Engineer: The target is a DUF3445 domain-containing protein from Actinomycetota. The site spans several loops and the helices and strands beside them, with a mix of nonpolar and charged side chains. Our starting design is a 72-residue helical minibinder.

Target sequence: MTLTPPLTASTSTPPSPDSPTPDLSSLDSLTPAAREYLSQPVDHCANIPWPFPDDASEFSYTVNVEPARVPRRTRGGEWGRHLVDLGGAEYLDYMRERRRILDEDPSRVRIMPGMDVACWDLLLYYLRDLALAYPTVMHLTEGADRRFHWRNELLGTDAEFVLGDLESLPCHPLEFLAREVPDDLLLVVERDGRLYFDAGIVTFAAAWSVAFDVGMDMYEIHAPVPGLIRDGIVARAEQFLRRLPADAVYRRVNWTLSASDSHKLDVSLEQLPEWGRDIPTMIADGDYGRARLRIELEHFVRLPTSGAVTFNIRTFMASLDEVRRIPAWAEQLATVIETLDERIAAYKGFLDYRDNVVAYLRGH

Starting binder: MLDEIVEEAIKDRLKRLGLSEDDEEWVETFRKYLDLAKEWLEENPDSEEEYPDGMDRIERHAYFYLKKFAKR

The two are predicted to dock like this:
């Protein structure tokens, strides 16, 4: 029995440069509602999921899950109200970059045979959530006979589809959703007593590859992380996910630094030759304010029909120049980085410039 | 000997996924990353560290997988 999905067939590209998608360089071509949404000022510190409790001075890995859709106040603002944070004016930056990567690299989509039901389940769940969260720009009409009509005014998407009918969408349902939200989409299923990552579309990874990881269980995926398996964290995380109730929604914040000087969302291993030179350039220029705090907000949803669990990841970034404008954040981040286990700092990729960043955050 | 281990890792990975050697795009992906780990091990034959310094993150994933099969 073959389990290989037809990978090349699932990489059809709507919207394409030829689609009715609004001109991304001009807000004047948009509906009034879309123009209003996309003109909102972007303050990266206002909605970033700050990863540390106010009194923390150290970091260690834990199973740090919490209920989603709970607003969380921070010194910069508030995050976490919606399952999907579209990102205001940055939404188009995420979606343009996703489109570019998927058009150039079909290997960013990997779907094991048998995962179509879970992918449809994910699509419908998220489209319903988007329509409720963003009713002025996101619209889902549910008709008879499993027919749906989806409109996204921010991108000019207008699609009718039949749930479960692959021919009714311009591309596979996993890719269709990924072209509408900034989140990377990952599906985990239980088989043979373990959780496996059996479908994903990921264009904004940091130092890993969906093409290599699909089909791995939770232990294989996390084996490179120092101490994570040995300290029992993977086992507890797997148990949590296996026990996640139907329709429950949880989240987890993960963080690192990125040395990208171009706000590159894609720092995956497929892009290693390009972004791998950013650290030497930053060091040579002495411009540590352009380094980025990179947050990966993970969302875990037990999908109601398939029983699959999402492991969807939304990337947020704020430059250290932006972080430093909040003195309590600058000091806390500097202290956490300064005291971080060197193996973890090396795994996260910033050991070589850790001391320089600490000095920068402290005003030096 | 590392060539044989890479080929066994590819075959094991294909078997676990219900794929065959005819699934060329998957085979090419697995070989790409496992060959990188092989090349690193050939250049660093005396390494005793679990996660050798200087190895990038995809190489660490492939190195761990390859090392798992080398101990079989």
């Amino acid at each position: 029995m073959t389990l290989t999905p037809p990978l090349t067939a699932s990489t059809s590209t709507p919207p394409s440069p030829d689609s009715p998608t609004p001109d991304l360089s001009s807000l004047d071509s948009l509906t009034p509602a879309a123009r209003e949404y996309l003109s909102q000022p972007v303050d990266h510190c206002a909605n970033i999921p700050w990863p540390f409790p106010d009194d923390a001075s150290e970091f260690s890995y834990t199973v740090n899950v919490e209920p989603a859709r709970v607003p969380r106040r921070t010194r910069g603002g508030e995050w976490g109200r919606h399952l999907v944070d579209l990102g205001g004016a940055e939404y188009l930056d995420y979606m343009r970059e996703r489109r570019r990567i998927l058009d150039e690299d079909p290997s960013r989509v990997r779907i094991m045979p048998g995962m179509d039901v879970a992918c449809w389940d994910l699509l419908l769940y998220y489209l319903r959530d988007l329509a409720l969260a963003y009713p002025t720009v996101m619209h889902l009409t549910e008709g008879a006979d499993r027919r749906f009509h989806w409109r996204n005014e921010l991108l000019g998407t207008d699609a009718e589809f039949v749930l479960g009918d692959l021919e009714s969408l311009p591309c596979h349902p996993l890719e269709f959703l990924a072209r509408e939200v900034p989140d990377d989409l990952l599906l985990v299923v239980e088989r043979d007593g373990r959780l496996y990552f059996d479908a994903g579309i990921v264009t904004f990874a940091a130092a890993w590859s969906v093409a290599f990881d699909v089909g791995m269980d939770m232990y294989e995926i996390h084996a490179p992380v120092p101490g994570l398996i040995r300290d029992g964290i993977v086992a507890r995380a797997e148990q949590f996910l296996r026990r996640l109730p139907a329709d429950a929604v949880y989240r987890r914040v993960n963080w690192t630094l990125s040395a990208s000087d171009s706000h590159k969302l894609d720092v995956s291993l497929e892009q290693l030759p390009e972004w791998g030179r950013d650290i030497p350039t930053m060091i040579a220029d002495g411009d540590y304010g352009r380094a980025r705090l990179r947050i990966e907000l993970e969302h875990f949803v037990r999908l109601p029909t398939s029983g699959a669990v999402t492991f969807n990841i939304r990337t947020f970034m704020a430059s250290l120049d932006e972080v430093r404008r909040i003195p309590a954040w600058a000091e806390q981040l500097a202290t956490v980085i300064e005291t971080l286990d060197e193996r973890i700092a090396a795994y996260k990729g910033f050991l070589d410039y850790r001391d320089n960043v600490v000095a920068y955050l402290r005003g030096h | 000997m590392l060539d044989e281990i890479v080929e066994e890792a590819i075959k094991d990975r294909l078997k676990r996924l219900g794929l065959s050697e005819d699934d060329e795009e998957w085979v090419e992906t697995f070989r790409k990353y496992l060959d990188l780990a092989k090349e690193w091990l050939e250049e660093n034959p005396d390494s005793e560290e679990e996660y050798p310094d200087g190895m990038d993150r995809i190489e660490r994933h492939a190195y761990f997988y390859l090392k798992k099969f080398a101990k079989r």

Analyst: Every structure and outcome here comes from computational prediction, and no binding has been measured.

Engineer: The first change is D23Y, in the loop between binder helices 1 and 2. The aspartate has no consistent contact with the target. What does tyrosine do?

Analyst: The design ranks far worse than the start, and the binder is no longer placed reliably. No lost contact explains that. Aspartate often stabilizes turns and the beginnings of helices, so it may support the binder's own shape.

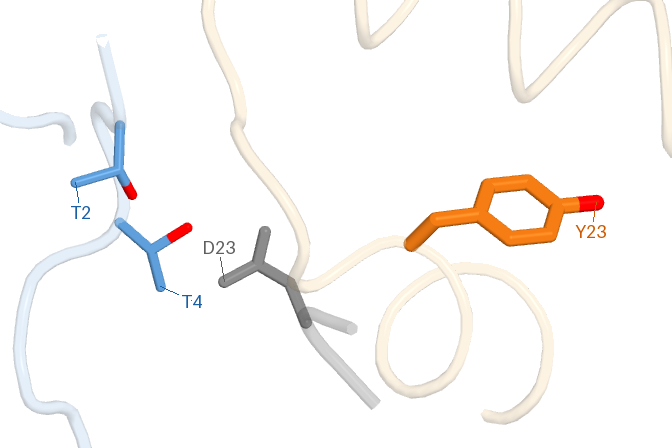
D23Y overlaid on the earlier pose near target T2 and T4, with the old side chain gray, the new one orange and target residues blue. Here and below, any dashes link polar atoms that lie close in one sampled model; only those that persist from model to model count as bonds in the text.

Engineer: Binder A62, in helix 3, rests against target F212. How does A62L fare?

Analyst: It ranks about the same, so alanine stays. Leucine touches target F212 and L269, while binder R57 picks up target A206 and binder Y65 picks up target M216. There seems to be room for a larger side chain, but little to gain by filling it.

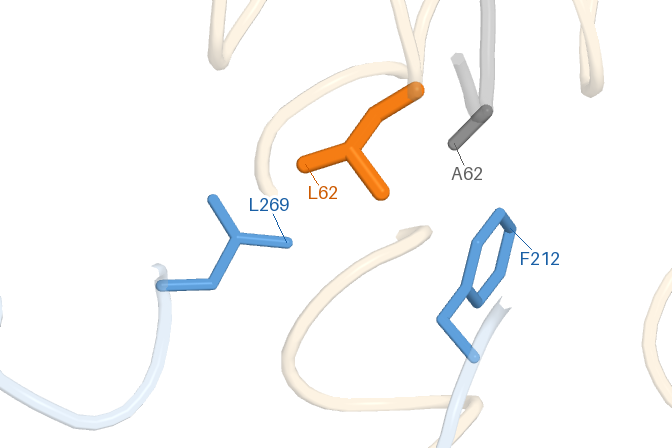
A62L beside target F212 and L269.

Engineer: Back at binder D23, with no regular partner on the target, what about D23V?

Analyst: That ranks far lower, with no dependable placement. An aromatic and a small branched residue both do badly here, which suggests that the loss of aspartate matters more than the replacement's size.

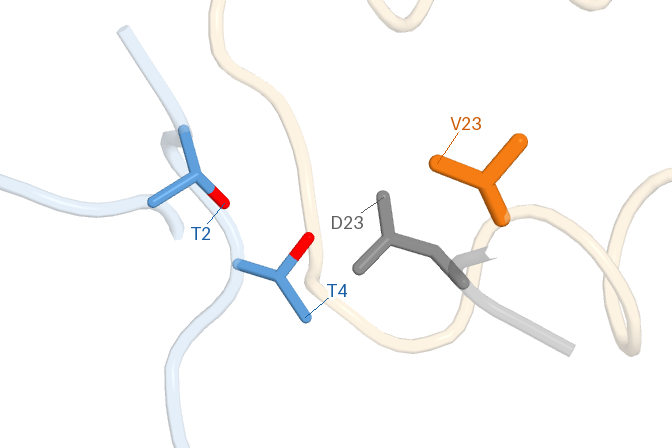
D23V overlaid on the earlier pose near target T2 and T4.

Engineer: In helix 1, binder R13 hydrogen-bonds to the backbone of target F212 and V214 and lies against M216. What happens with R13Q?

Analyst: The design ranks worse, and its position on the target becomes uncertain. Glutamine can donate hydrogen bonds, but probably lacks the reach and geometry that let arginine bridge this stretch of backbone.

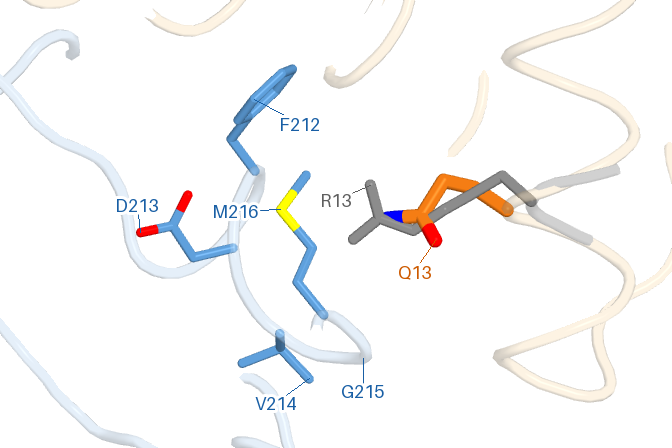
R13Q with the target stretch from F212 to M216.

Engineer: T29V is in helix 2, where the threonine hydrogen-bonds to target R110 and touches target A211. How does it compare?

Analyst: It ranks lower, and no trustworthy pose emerges. Valine has nearly the same shape but no hydroxyl, so the hydrogen bond is the likely loss.

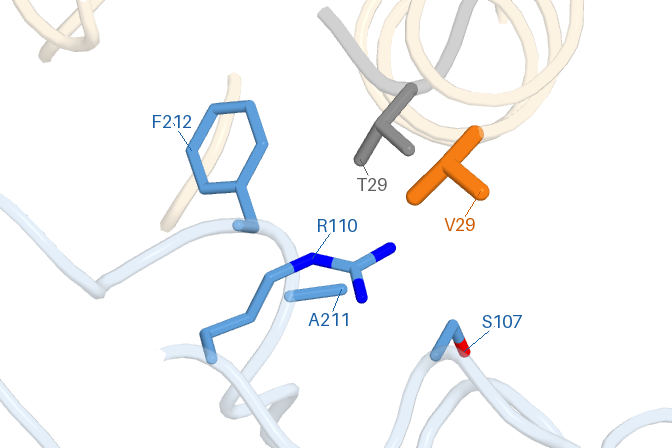
T29V among target S107, R110, A211 and F212.

Engineer: A turn further along, binder Y33 lies against target S209 and F212. And Y33R?

Analyst: This one ranks worse, leaving the start as the best design so far. The binder's placement is unclear. A flexible, charged arginine is probably a poor substitute for an aromatic ring next to the target's phenylalanine.

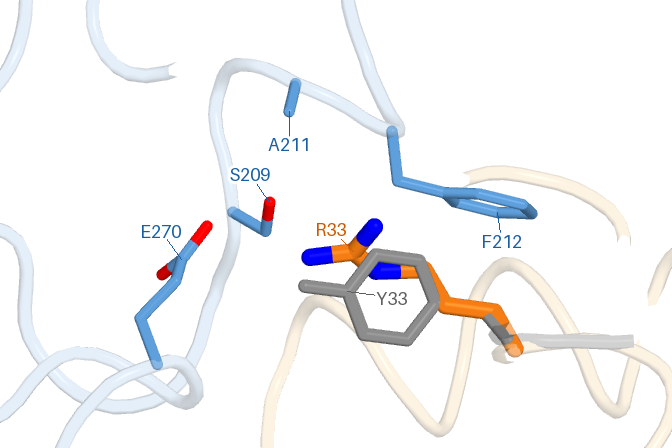
Y33R overlaid on the earlier pose near target S209, A211, F212 and E270.

Engineer: Binder E59, in helix 3, makes no lasting contact with the target. What comes of E59Q?

Analyst: It ranks higher and is carried forward. Glutamine has no regular target partner either, so contacts don't explain the gain. Removing a negative charge from an acidic binder might ease repulsion, but that is conjecture.

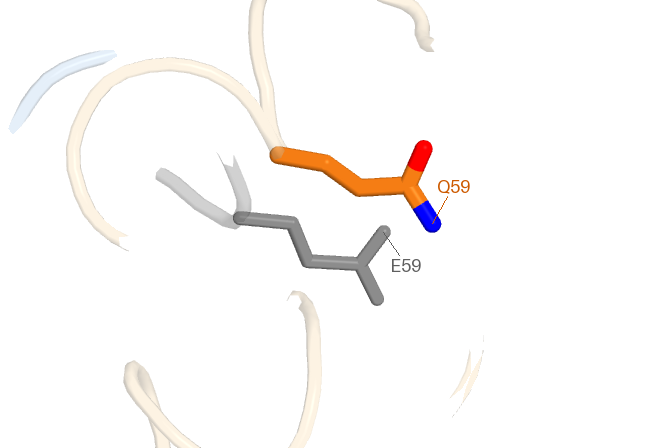
E59Q, with no target residue near enough to be drawn.

Engineer: Building on that, K68L replaces a helix 3 lysine that forms a salt bridge with target E220. Where does it land?

Analyst: It ranks below the best design so far. Leucine finds no stable contact, and it cannot pair with a carboxylate, so the missing salt bridge probably accounts for the drop.

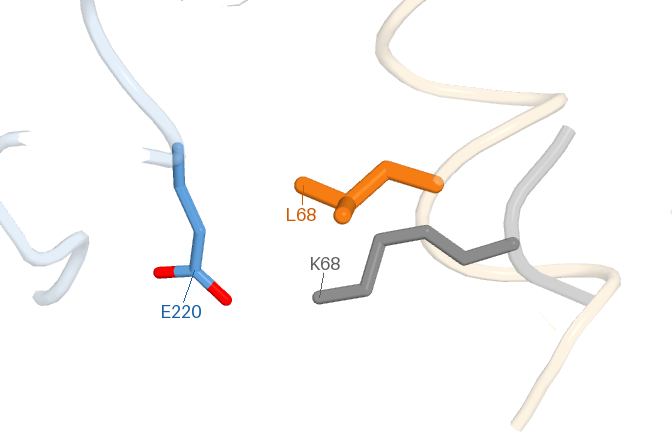
K68L near target E220.

Engineer: At the start of helix 3, binder R57 touches target A207, Y347 and K348, and hydrogen-bonds to the K348 backbone. What does R57L do?

Analyst: The ranking hardly moves, and arginine is retained. Leucine settles against target L272 instead, while binder D53 comes near the like-charged target D352. Either the new packing offsets the losses, or the arginine's contacts matter less than they appear to.

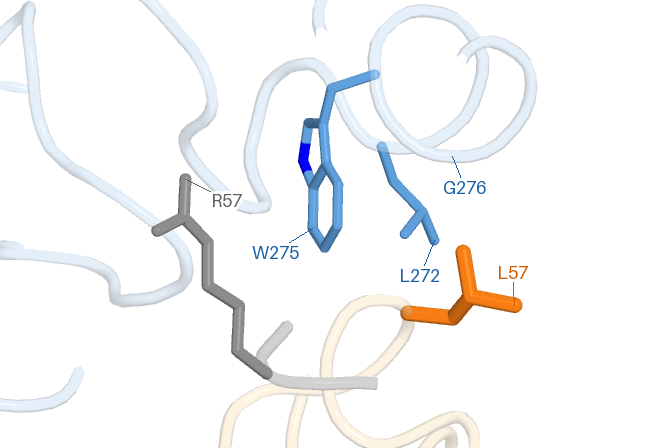
R57L with target L272, W275 and G276, the old binder overlaid on the new pose.

Engineer: Binder E25, early in helix 2, only grazes target P106. How about E25T?

Analyst: That design ranks worse. Threonine makes no consistent target contact, and elsewhere binder H61 loses its hydrogen bond to target D213. Threonine branches close to the backbone and suits helices less well, so it may shift how the binder sits.

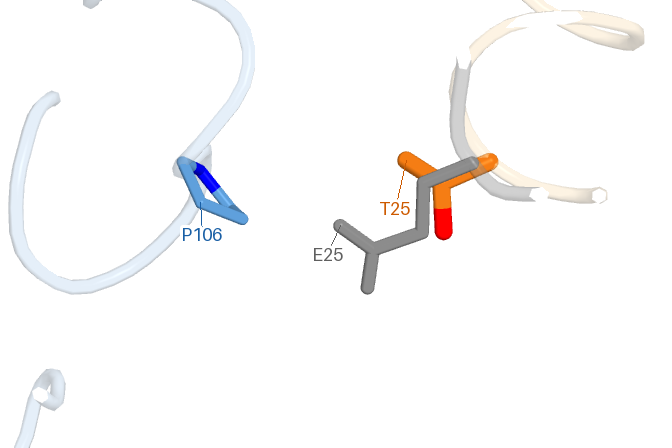
E25T near target P106.

Engineer: R16N changes a helix 1 arginine that is salt-bridged to target E220. What is the result?

Analyst: A lower rank. Asparagine, short and neutral, has no lasting contact with the target. Together with K68L, this suggests that target E220 favors long, positive partners from both helices.

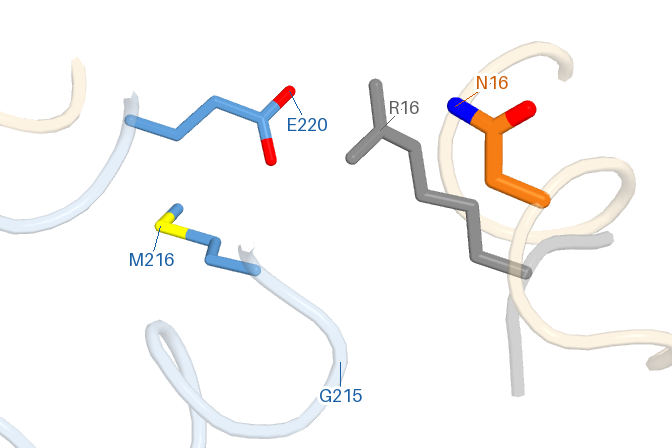
R16N with target G215, M216 and E220.

Engineer: In the loop before helix 3, binder Y51 leans on target P226. How does Y51R rank?

Analyst: Worse than the best design so far. Arginine still touches that proline, so the mere presence of a contact doesn't explain it. Aromatic rings stack well on proline, and arginine may offer a poorer surface.

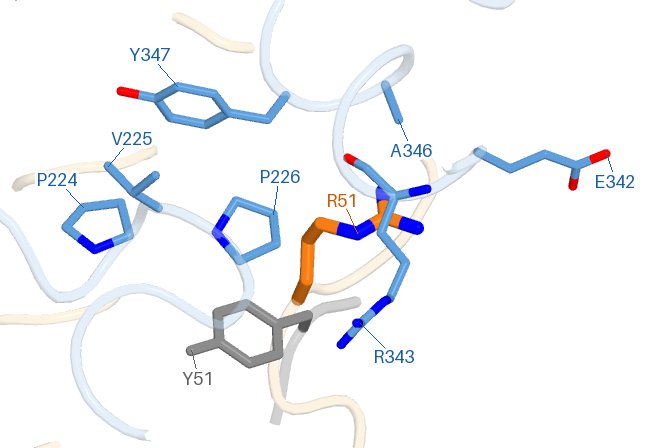
Y51R amid target residues including P224, P226, R343 and Y347.

Engineer: R57K returns to the arginine that meets target A207, Y347 and K348. What does lysine do there?

Analyst: It ranks about level, so arginine again stays. Lysine gives up those contacts and just brushes target L272. With both leucine and lysine tolerated, neither the charge nor the backbone hydrogen bond looks essential.

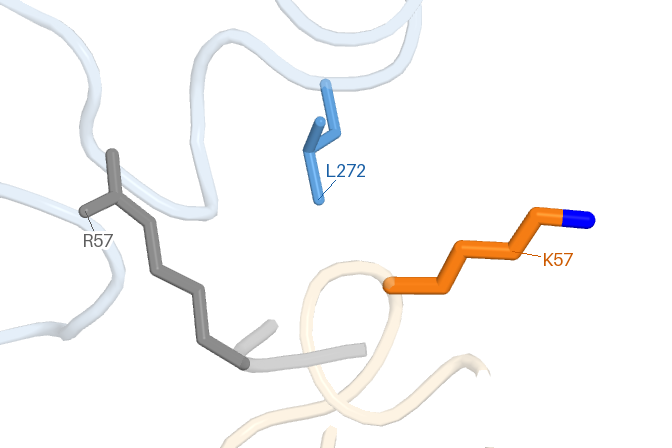
R57K near target L272, the old binder overlaid on the new pose.

Engineer: Binder F64, in helix 3, covers target A223 and P224. What about F64V?

Analyst: The design ranks lower. Valine keeps target A223 but loses P224, although binder Y51 gains a hydrogen bond to the target's A223 backbone. That bond apparently cannot make up for the ring's broad nonpolar surface.

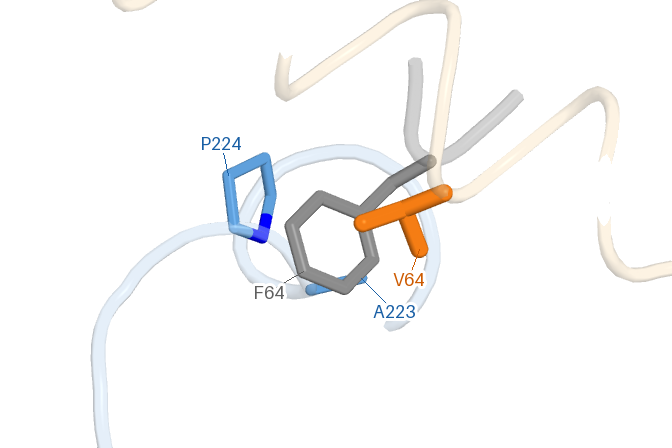
F64V beside target A223 and P224.

Engineer: In helix 1, binder L17 sits against target M112 and V214. How does L17Q turn out?

Analyst: It ranks better, and joins E59Q in the best design so far. Glutamine touches target M112 and G215 and hydrogen-bonds to the V214 backbone, while binder Y65 now meets target E220. The likely advantage is that glutamine preserves some packing while satisfying a polar backbone group, which leucine's side chain cannot do.

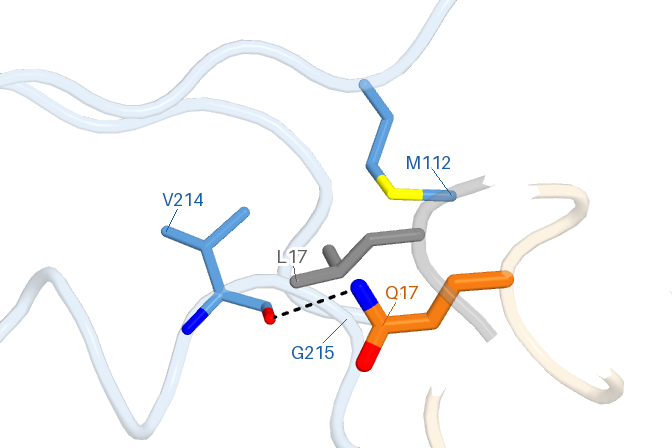
L17Q with target M112, V214 and G215.

Engineer: Binder I58, near the start of helix 3, makes only glancing contact with target L269. What follows from I58G?

Analyst: This design ranks higher, and the change is kept. Glycine only skims target L269 and L272, but other contacts rearrange. Binder H61 gains packing against target L269 and loses it against D213 and P224. Binder R60 also leaves target P224, and binder R13 picks up target M216. Removing bulk may let the helix settle differently, though these mixed shifts give no clear explanation.

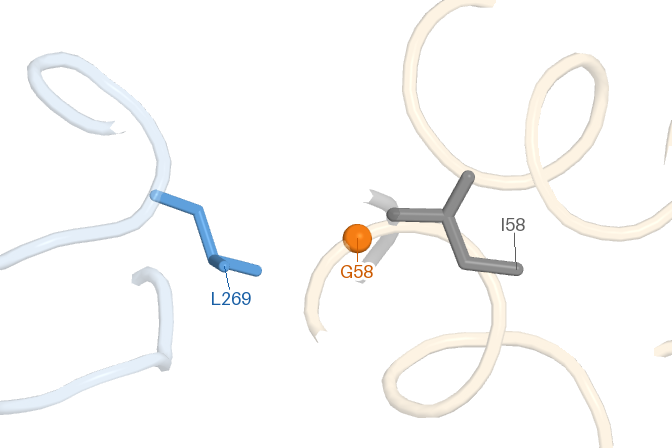
I58G near target L269.

Engineer: Binder W26, in helix 2, lies against target R110 and V214. What does W26Q do?

Analyst: It ranks worse, so tryptophan stays. Glutamine hydrogen-bonds to target R110, but binder T29 and the backbone of binder E25 lose their bonds to that arginine. Binder Q17 also comes off target G215. In exchange, binder R13 touches target F212, and binder R16 and Q17 bond to the target backbone at G215 and A211, respectively. The large ring probably holds target R110 in place for its other partners, a role the new bonds don't seem to replace.

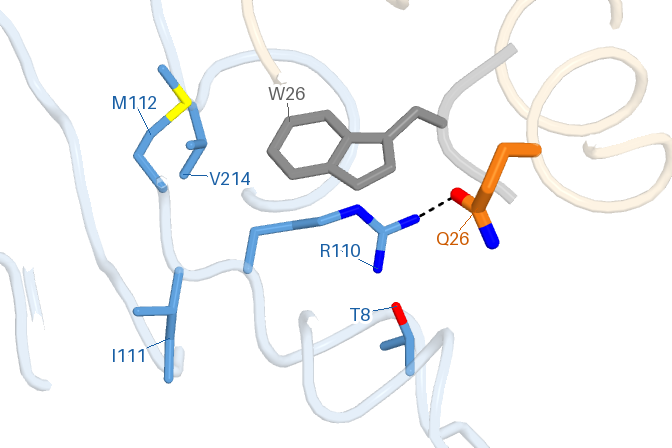
W26Q among target residues including R110, M112 and V214.

Engineer: Which design is best overall?

Analyst: The one combining L17Q, I58G and E59Q. It ranks far better than the start, and its interface is predicted with confidence.

Final binder: MLDEIVEEAIKDRLKRQGLSEDDEEWVETFRKYLDLAKEWLEENPDSEEEYPDGMDRGQRHAYFYLKKFAKR

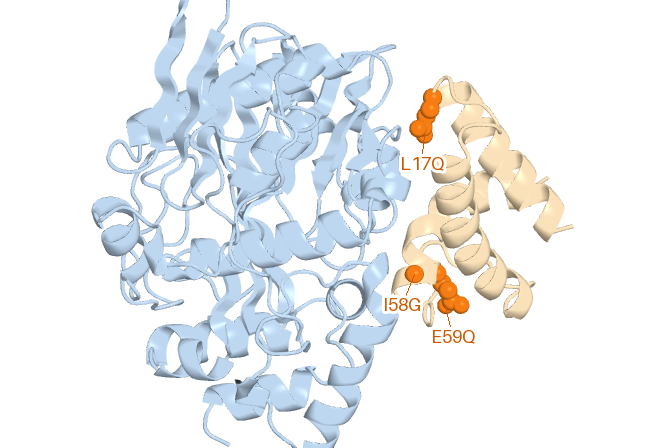
The whole final complex, with the target pale blue, the binder pale orange and the changes L17Q, I58G and E59Q marked by orange spheres.

Engineer: So what does this target want from a binder?

Analyst: The predictions favor a largely nonpolar cluster around target F212, formed by binder T29, F30, Y33, L34, H61 and A62. They also prefer aromatic rings to the replacements tried at binder Y33 within that cluster, at binder W26 against target R110, and at binder Y51 and F64 against the target's prolines.

Around that packing, they favor precisely placed polar groups. Binder R13 and Q17 bond to the target backbone at F212 and V214, and the hydroxyl of binder T29 meets target R110. Long, positive side chains at binder positions 16 and 68 pair with target E220.

Early in helix 3, glycine is favored at binder position 58 and neutral glutamine at 59, while 57 tolerates leucine or lysine and extra bulk at 62 brings no clear benefit. The predictions argue against removing those rings, breaking the salt bridges, or giving up the hydrogen bonds of binder R13 and T29. They also favor keeping binder D23 and E25, which may support the interface through the binder's own shape.